# Reshaping a nanobody against a PAS domain-containing protein

The target was a PAS domain-containing protein: MEEVCEQLKPILEESEQAIYVYLDDDHKICNKKFASLLGYSSAMEWSEIQESLLDTCVEDDGSRETLVSAYQNAVESFTGSCIDVTWKKKNGNNVKTKLILVPYIYNNHLFALHFVSKD

The starting nanobody, numbered sequentially along its chain: QVKLQESGGGLVQPGESLTLSCAVSVRYFSAYNLGWYRQAPGKQREMVASIDVYGYTKYLDSVKGRFTVSRDNTKNTVKLQMNSLKPEDTAIYYCNAETTRNGELYEYWGQGTQVTVSS

Predicted starting complex, target first:
């Protein structure tokens, strides 16, 4: 899994877009733009949250269900999608976003890149 | 071929603990929502606990605070830690795995493991 993280680092660090990745071993990583979008002081602070992503950072069941189905389709069908998610920021306020999920495979690890745009 | 195999059931006294484990043989375990259901004689099967692809958990109200579901994507296992067991928890416990492929839900079940809490 370290190899996957090293592969993704240049994309995450250089991108002008907010990006997060949920790896197939339950590790999560993001870039600074995504962490800032949710009000976290760093990508590491967000990545080290021990509670589930959907419990900590997602406000409503509709957004949770949409994210789960999109991730399943990305991995099971190698299918990209565009979805709407309402996030809960660290301060408790909400932010509405569009997510583009893109399936990604590297060294037999299959997961999805999540590109996040504020609405 | 999808195969789910439960273990860890048995006979215990009220107030004791058990850990159920389910080994899940699937291609992309990380794409599956996982859950534990139970069925007592003469009753309908009910969801006890679930954990989705992003680690979000749900629990039956009567087990909240006593039961904990967890997943290990590196070992392809889902576990149910059952604390403070009561006679009403007596049932056959079933492992469940579900995913979405091409917009359609696919669901798989284990054979079940008996949990008996003496009265």

All structures here were predicted, and the binding outcomes were computed from their interfaces rather than measured.

## Trial 1: N33D

N33D had a large predicted cost for complex formation. Asn33, in the binder's CDR1, had only grazed target Val68 and Gln72. The aspartate gained a hydrogen bond to Gln72, but binder Glu98 and Gly103 lost their backbone hydrogen bonds to target Gln72 and Asn73, respectively. A negative charge here may have unsettled CDR3.

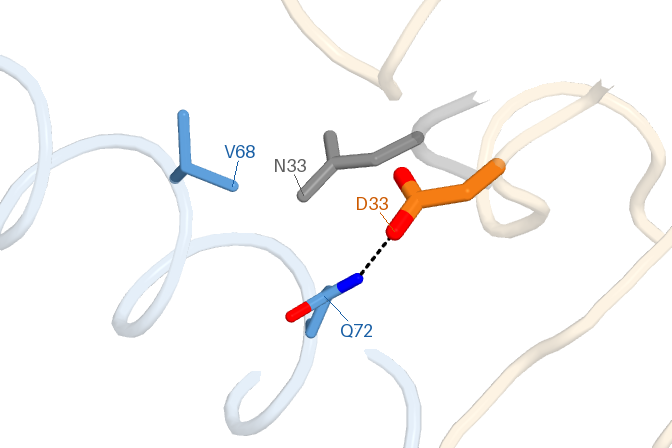
N33D beside target Val68 and Gln72, with the old side chain in gray, the new one in orange and target residues in blue. Only one of the repeated predictions is pictured each time, with dashes for its possible hydrogen bonds; the discussion ignores those that don't recur across predictions.

## Trial 2: A31Q

Set against the incumbent, still the starting design, A31Q was predicted to bind less well. Ala31 in CDR1 had rested against target Val75 and Glu76, with a backbone hydrogen bond to Gln72. Glutamine instead bonded to the backbone of Val75 and reached Leu110. The pose shifted, and binder Val53 lost touch with target Val68. The longer side chain apparently could not fit without moving the binder.

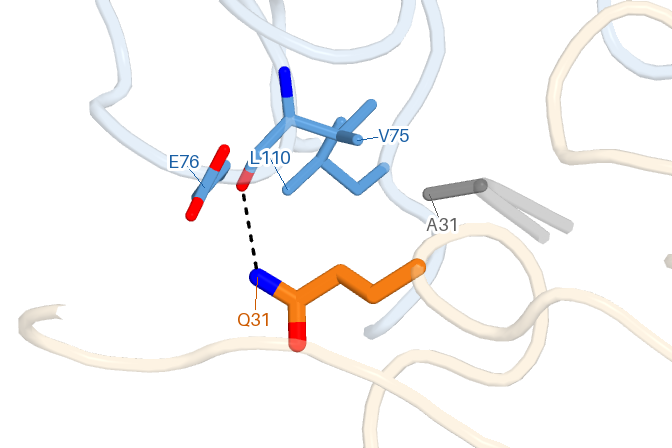
A31Q with target Val75, Glu76 and Leu110.

## Trial 3: Y28W

The predicted verdict on Y28W was improved binding. Tyr28 in CDR1 had lain against target Val75 and Leu110. Tryptophan kept both and extended to Ile105 and Asn108, while binder Tyr32 gained a hydrogen bond to target Glu76. The larger ring probably covered this mostly hydrophobic patch more fully. This variant became the incumbent.

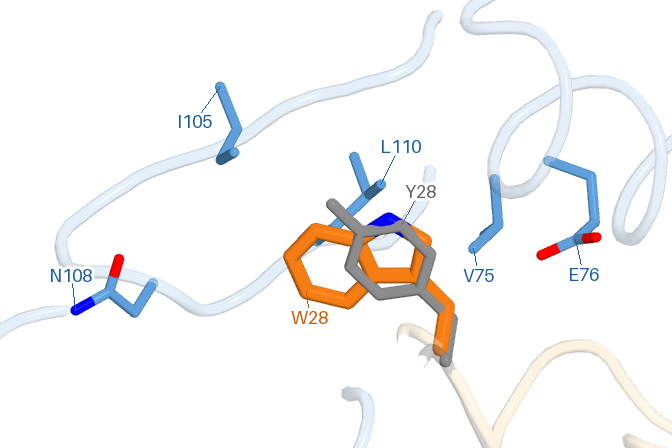
Y28W with target Val75, Glu76, Ile105, Asn108 and Leu110.

## Trial 4: S30R, Y56F and G103A

When the binder took on S30R, Y56F and G103A, its predicted engagement was severely impaired. Arg30 in CDR1 still touched target Asp24, and Ala103 in CDR3 kept the backbone hydrogen bond to target Asn73. In CDR2, Phe56 retained target Leu54 and Asp55 but lost Arg64.

Elsewhere, binder Trp28 slipped off target Ile105, and hydrogen bonds disappeared between binder Tyr32 and target Glu76 and between the binder's own Asn73 and target Asp24. No single change could be blamed, and none was kept.

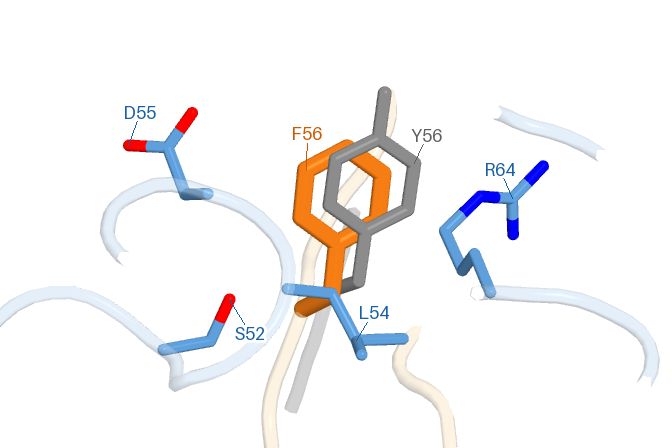
Y56F with target Ser52, Leu54, Asp55 and Arg64.

## Trial 5: T100R

With T100R present, the binder's modelled hold stayed about the same. Thr100 in CDR3 had nestled against target Gln72, hydrogen bonding through both backbone and side chain. Arginine exchanged these contacts for one with target Ser69, and binder Tyr32 lost touch with target Glu76. The threonine's bonds thus appeared dispensable, but the incumbent stayed.

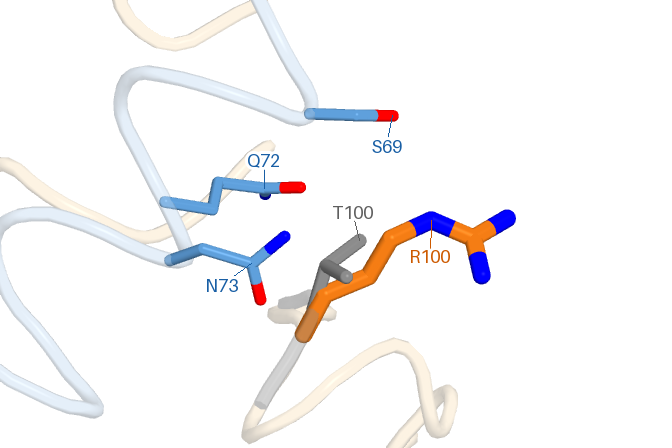
T100R with target Ser69, Gln72 and Asn73.

## Trial 6: V53M

V53M seemed to diminish predicted affinity sharply. Val53 in CDR2 had sat against target Val68, Tyr71 and Gln72, along one face of a helix. With methionine, the binder could not be placed reliably, so there were no new contacts to inspect. A spot suited to compact valine may have lacked room for a longer chain.

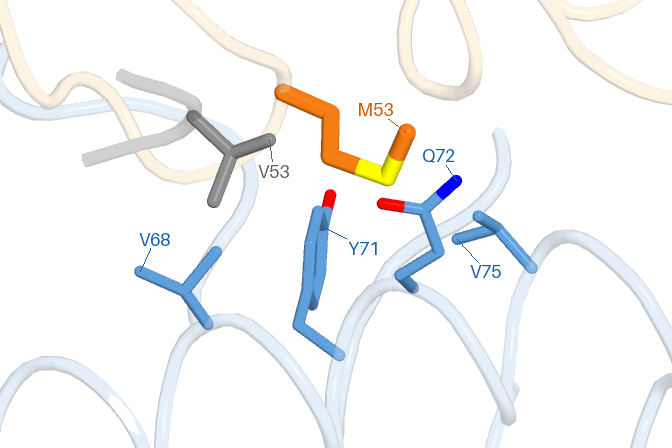
V53M with target Val68, Tyr71, Gln72 and Val75.

## Trial 7: Y56F, T100W and G103V

Together, Y56F, T100W and G103V brought a large loss in predicted complex formation. In the incumbent, Tyr56 had touched target Leu54, Asp55 and Arg64, while Thr100 and Gly103 had bonded to target Gln72 and Asn73. The variant yielded no trustworthy arrangement. Added bulk in CDR3 was one possible cause, and Y56F, shared with trial 4, was another, but neither was isolated.

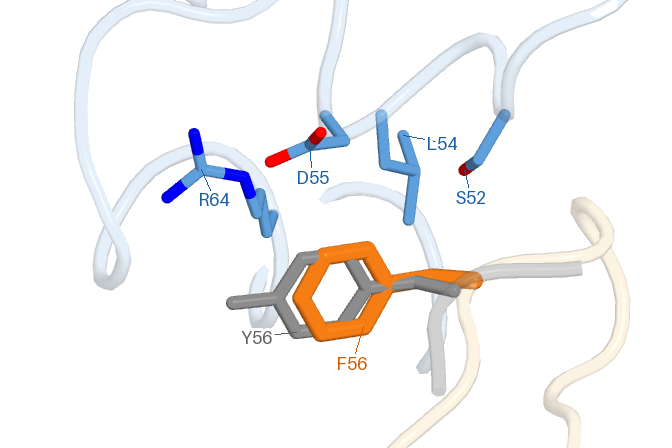
Y56F beside target Ser52, Leu54, Asp55 and Arg64.

## Trial 8: T100H

Compared with the incumbent, T100H was essentially indistinguishable in predicted binding. Histidine preserved threonine's hydrogen bonds to target Gln72 but leaned on Ser69 instead, and binder Asn33 gained a hydrogen bond to Gln72. Position 100 appeared to accept quite different polar side chains. The change was not carried forward.

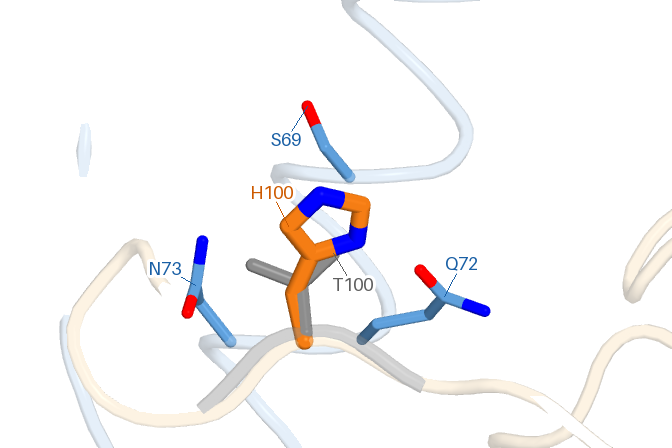
T100H with target Ser69, Gln72 and Asn73.

## Trial 9: Y56L

For Y56L, the computed verdict was better binding. Leucine gave up tyrosine's contact with target Arg64, kept Leu54 and Asp55, and added Ser52. Binder Leu56 and Tyr54 both formed backbone hydrogen bonds to that serine, although binder Asp52 lost contact with target Val68. The smaller, nonaromatic side chain may have let CDR2 settle more comfortably. Y56L joined Y28W in the incumbent.

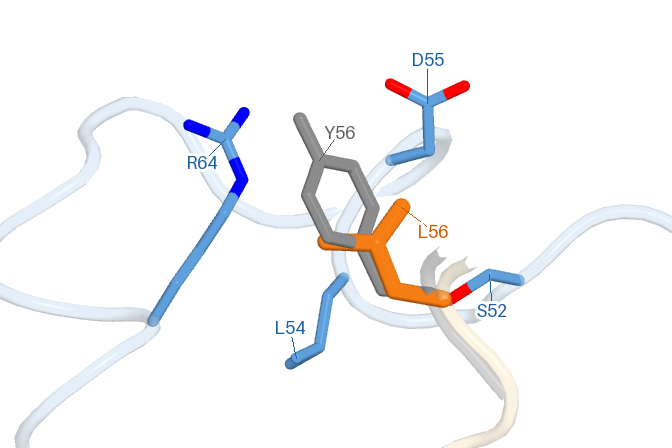
Y56L with target Ser52, Leu54, Asp55 and Arg64.

## Trial 10: T57K, T100R and G103D

Once the binder took on T57K, T100R and G103D, its predicted engagement was enhanced. Position 57 in CDR2 made no consistent target contact before or after. Arg100 again traded target Gln72 for Ser69. Asp103 kept glycine's backbone hydrogen bond to target Asn73 and added one through its side chain.

A carboxylate is a good partner for an asparagine amide, and T100R alone had been neutral, so G103D was a plausible contributor. It was never tested alone, however. All three changes entered the incumbent.

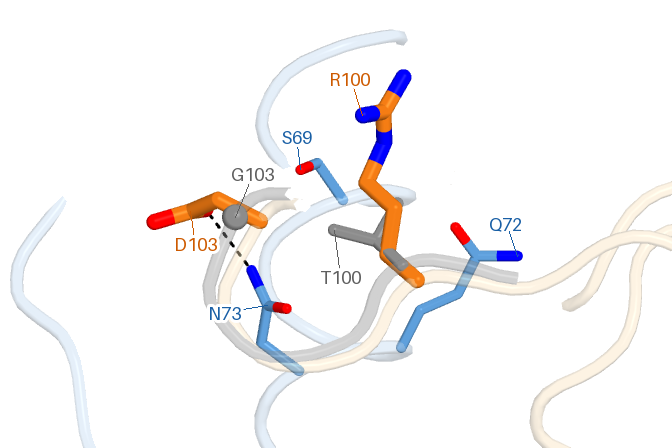
T100R and G103D with target Ser69, Gln72 and Asn73.

## Trial 11: W28F, Y54R and L56Y

With W28F, Y54R and L56Y in place, the modelled hold loosened drastically. Binder Tyr54 in CDR2 had been lodged among target Tyr22, Leu54, Leu67, Val68 and Tyr71, with a hydrogen bond to His114. Arginine would bring a charge into that largely hydrophobic pocket. The other changes shrank the ring at position 28 and reversed the earlier gain at 56. No dependable pose emerged, and any of the three could have contributed.

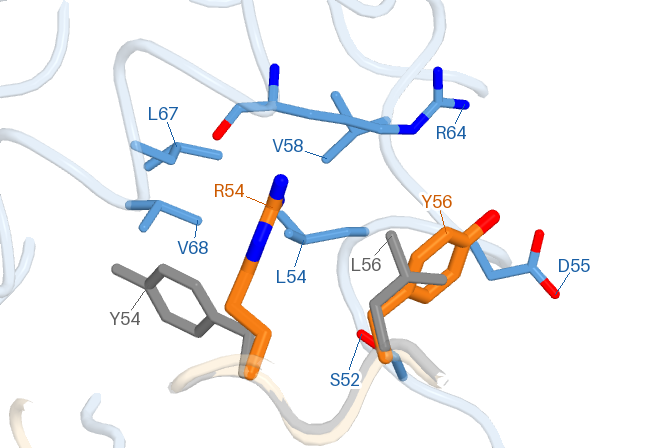
Y54R and L56Y laid onto the earlier design's pose, near target Ser52, Leu54, Asp55, Arg64, Leu67 and Val68.

## Trial 12: N33T

N33T seemed to leave predicted affinity intact. Where asparagine had only brushed target Val68 and Gln72, threonine formed a hydrogen bond to Gln72. Aspartate had bonded to the same residue in trial 1, on an earlier design, and fared far worse. This suggested that the bond was worth little and that the charge had been the problem. The incumbent kept Asn33.

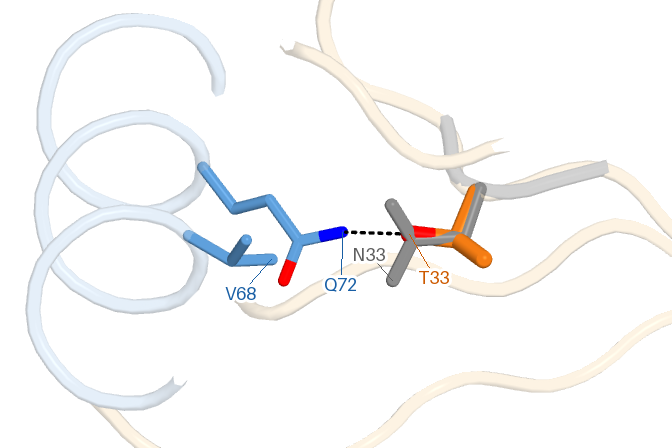
N33T with target Val68 and Gln72.

## Trial 13: A31V

The predicted consequence of A31V for complex formation was a loss. Valine retained alanine's backbone hydrogen bond to target Gln72 and its contact with Glu76, and also touched Val75. The contacts alone did not explain the decline. Taken with A31Q, it hinted that this position had little room for more than a methyl group.

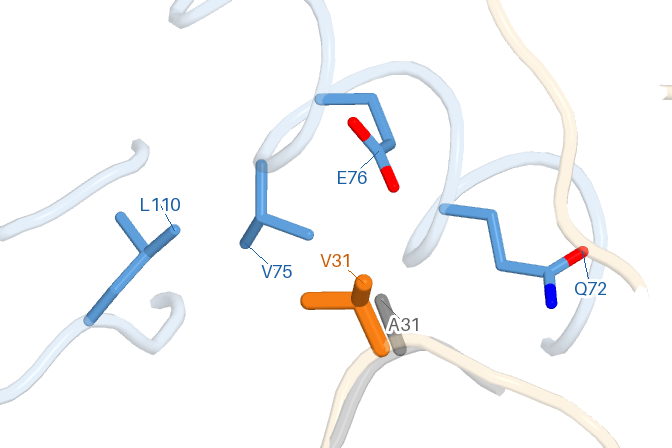
A31V with target Gln72, Val75, Glu76 and Leu110.

## Trial 14: Y54E, T99S and D103N

Set against the incumbent, the variant with Y54E, T99S and D103N was far inferior in predicted binding. It could not be positioned with confidence. In CDR3, Thr99 had touched target Glu76 and Asp103 had bonded to target Asn73, and both replacements were fairly conservative. Putting glutamate into the hydrophobic pocket that had held binder Tyr54 looked more disruptive, though this trial could not separate the effects.

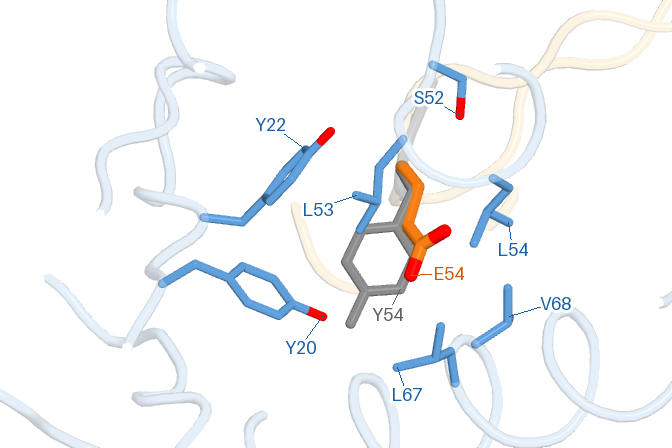
Y54E laid onto the earlier design's pose, near target Tyr20, Tyr22, Leu53, Leu54, Leu67 and Val68.

## Trial 15: Y54D

The predicted verdict on Y54D was much worse binding. Changing this residue alone was enough to leave the binder without a credible pose. Aspartate is short and charged, so it probably could neither fill the space among target Tyr22, Leu54, Leu67, Val68 and Tyr71 nor reach His114. Burying a charge is also costly, which fitted the results for the variants containing arginine or glutamate here.

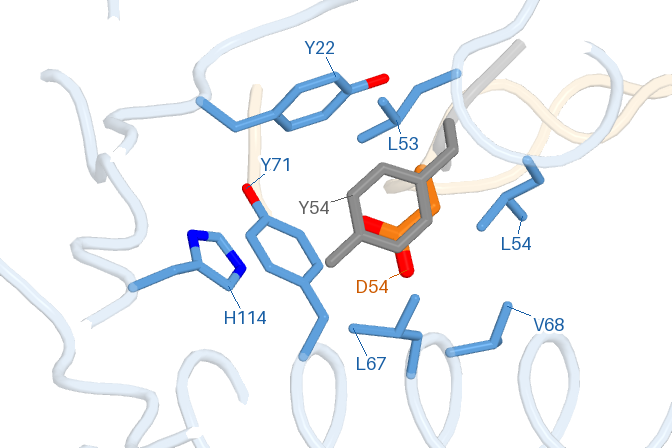
Y54D with target Tyr22, Leu53, Leu54, Leu67, Val68, Tyr71 and His114.

## Trial 16: T99L

When the binder took on T99L, its expected engagement was badly impaired. Leucine kept threonine's contact with target Glu76 and added Gln72, to which binder Arg100 gained a backbone hydrogen bond. However, Arg100 left target Ser69, binder Ala31 left target Glu76, and binder Asn102 lost its backbone hydrogen bond to target Ser77. A bulkier hydrophobic residue on this polar surface may have displaced its neighbours, and the change was dropped.

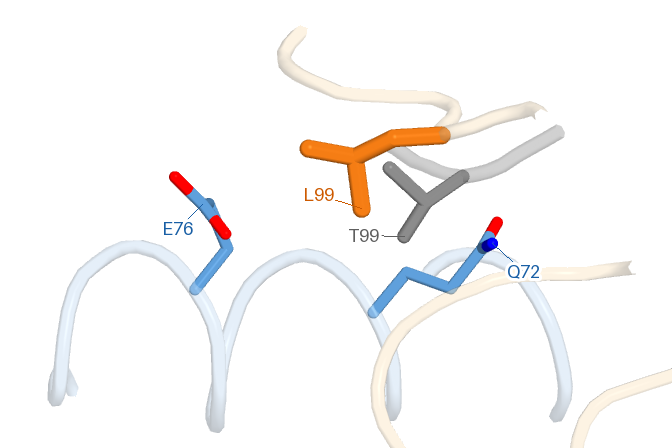
T99L with target Gln72 and Glu76.

## The final design and what the target wanted

The best design came from trial 10 and carried Y28W, Y56L, T57K, T100R and G103D. Its interface was modelled with confidence, and its predicted binding was far better than that of the starting nanobody.

Final sequence: QVKLQESGGGLVQPGESLTLSCAVSVRWFSAYNLGWYRQAPGKQREMVASIDVYGLKKYLDSVKGRFTVSRDNTKNTVKLQMNSLKPEDTAIYYCNAETRRNDELYEYWGQGTQVTVSS

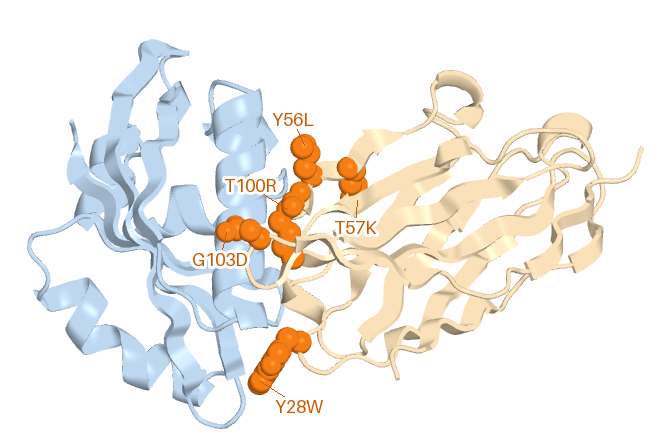
The final complex, with the target in pale blue, the binder in pale orange and side chains that differ from the start as orange spheres.

The predictions favored a hydrophobic anchor in CDR2. Binder Tyr54 filled a pocket of aromatic and aliphatic residues and bonded to target His114, flanked by compact Val53 and by leucine in preference to tyrosine at 56. In CDR1, they favored a broad tryptophan ring at 28, over target Ile105, Asn108 and Leu110, and a small alanine at 31.

In CDR3, they favored polar side chains along the target helix from Ser69 to Ser77. Binder Thr99 touched target Glu76, Arg101 formed a salt bridge with it, and Asn102 and Asp103 supplied hydrogen bonds around target Asn73 and Ser77, though positions 101 and 102 were never varied. Position 100 accepted threonine, histidine or arginine.

The predictions argued against a charged replacement for binder Tyr54, aspartate at 33, and extra bulk at 31, 53 or 99, even when the new side chain offered an additional contact.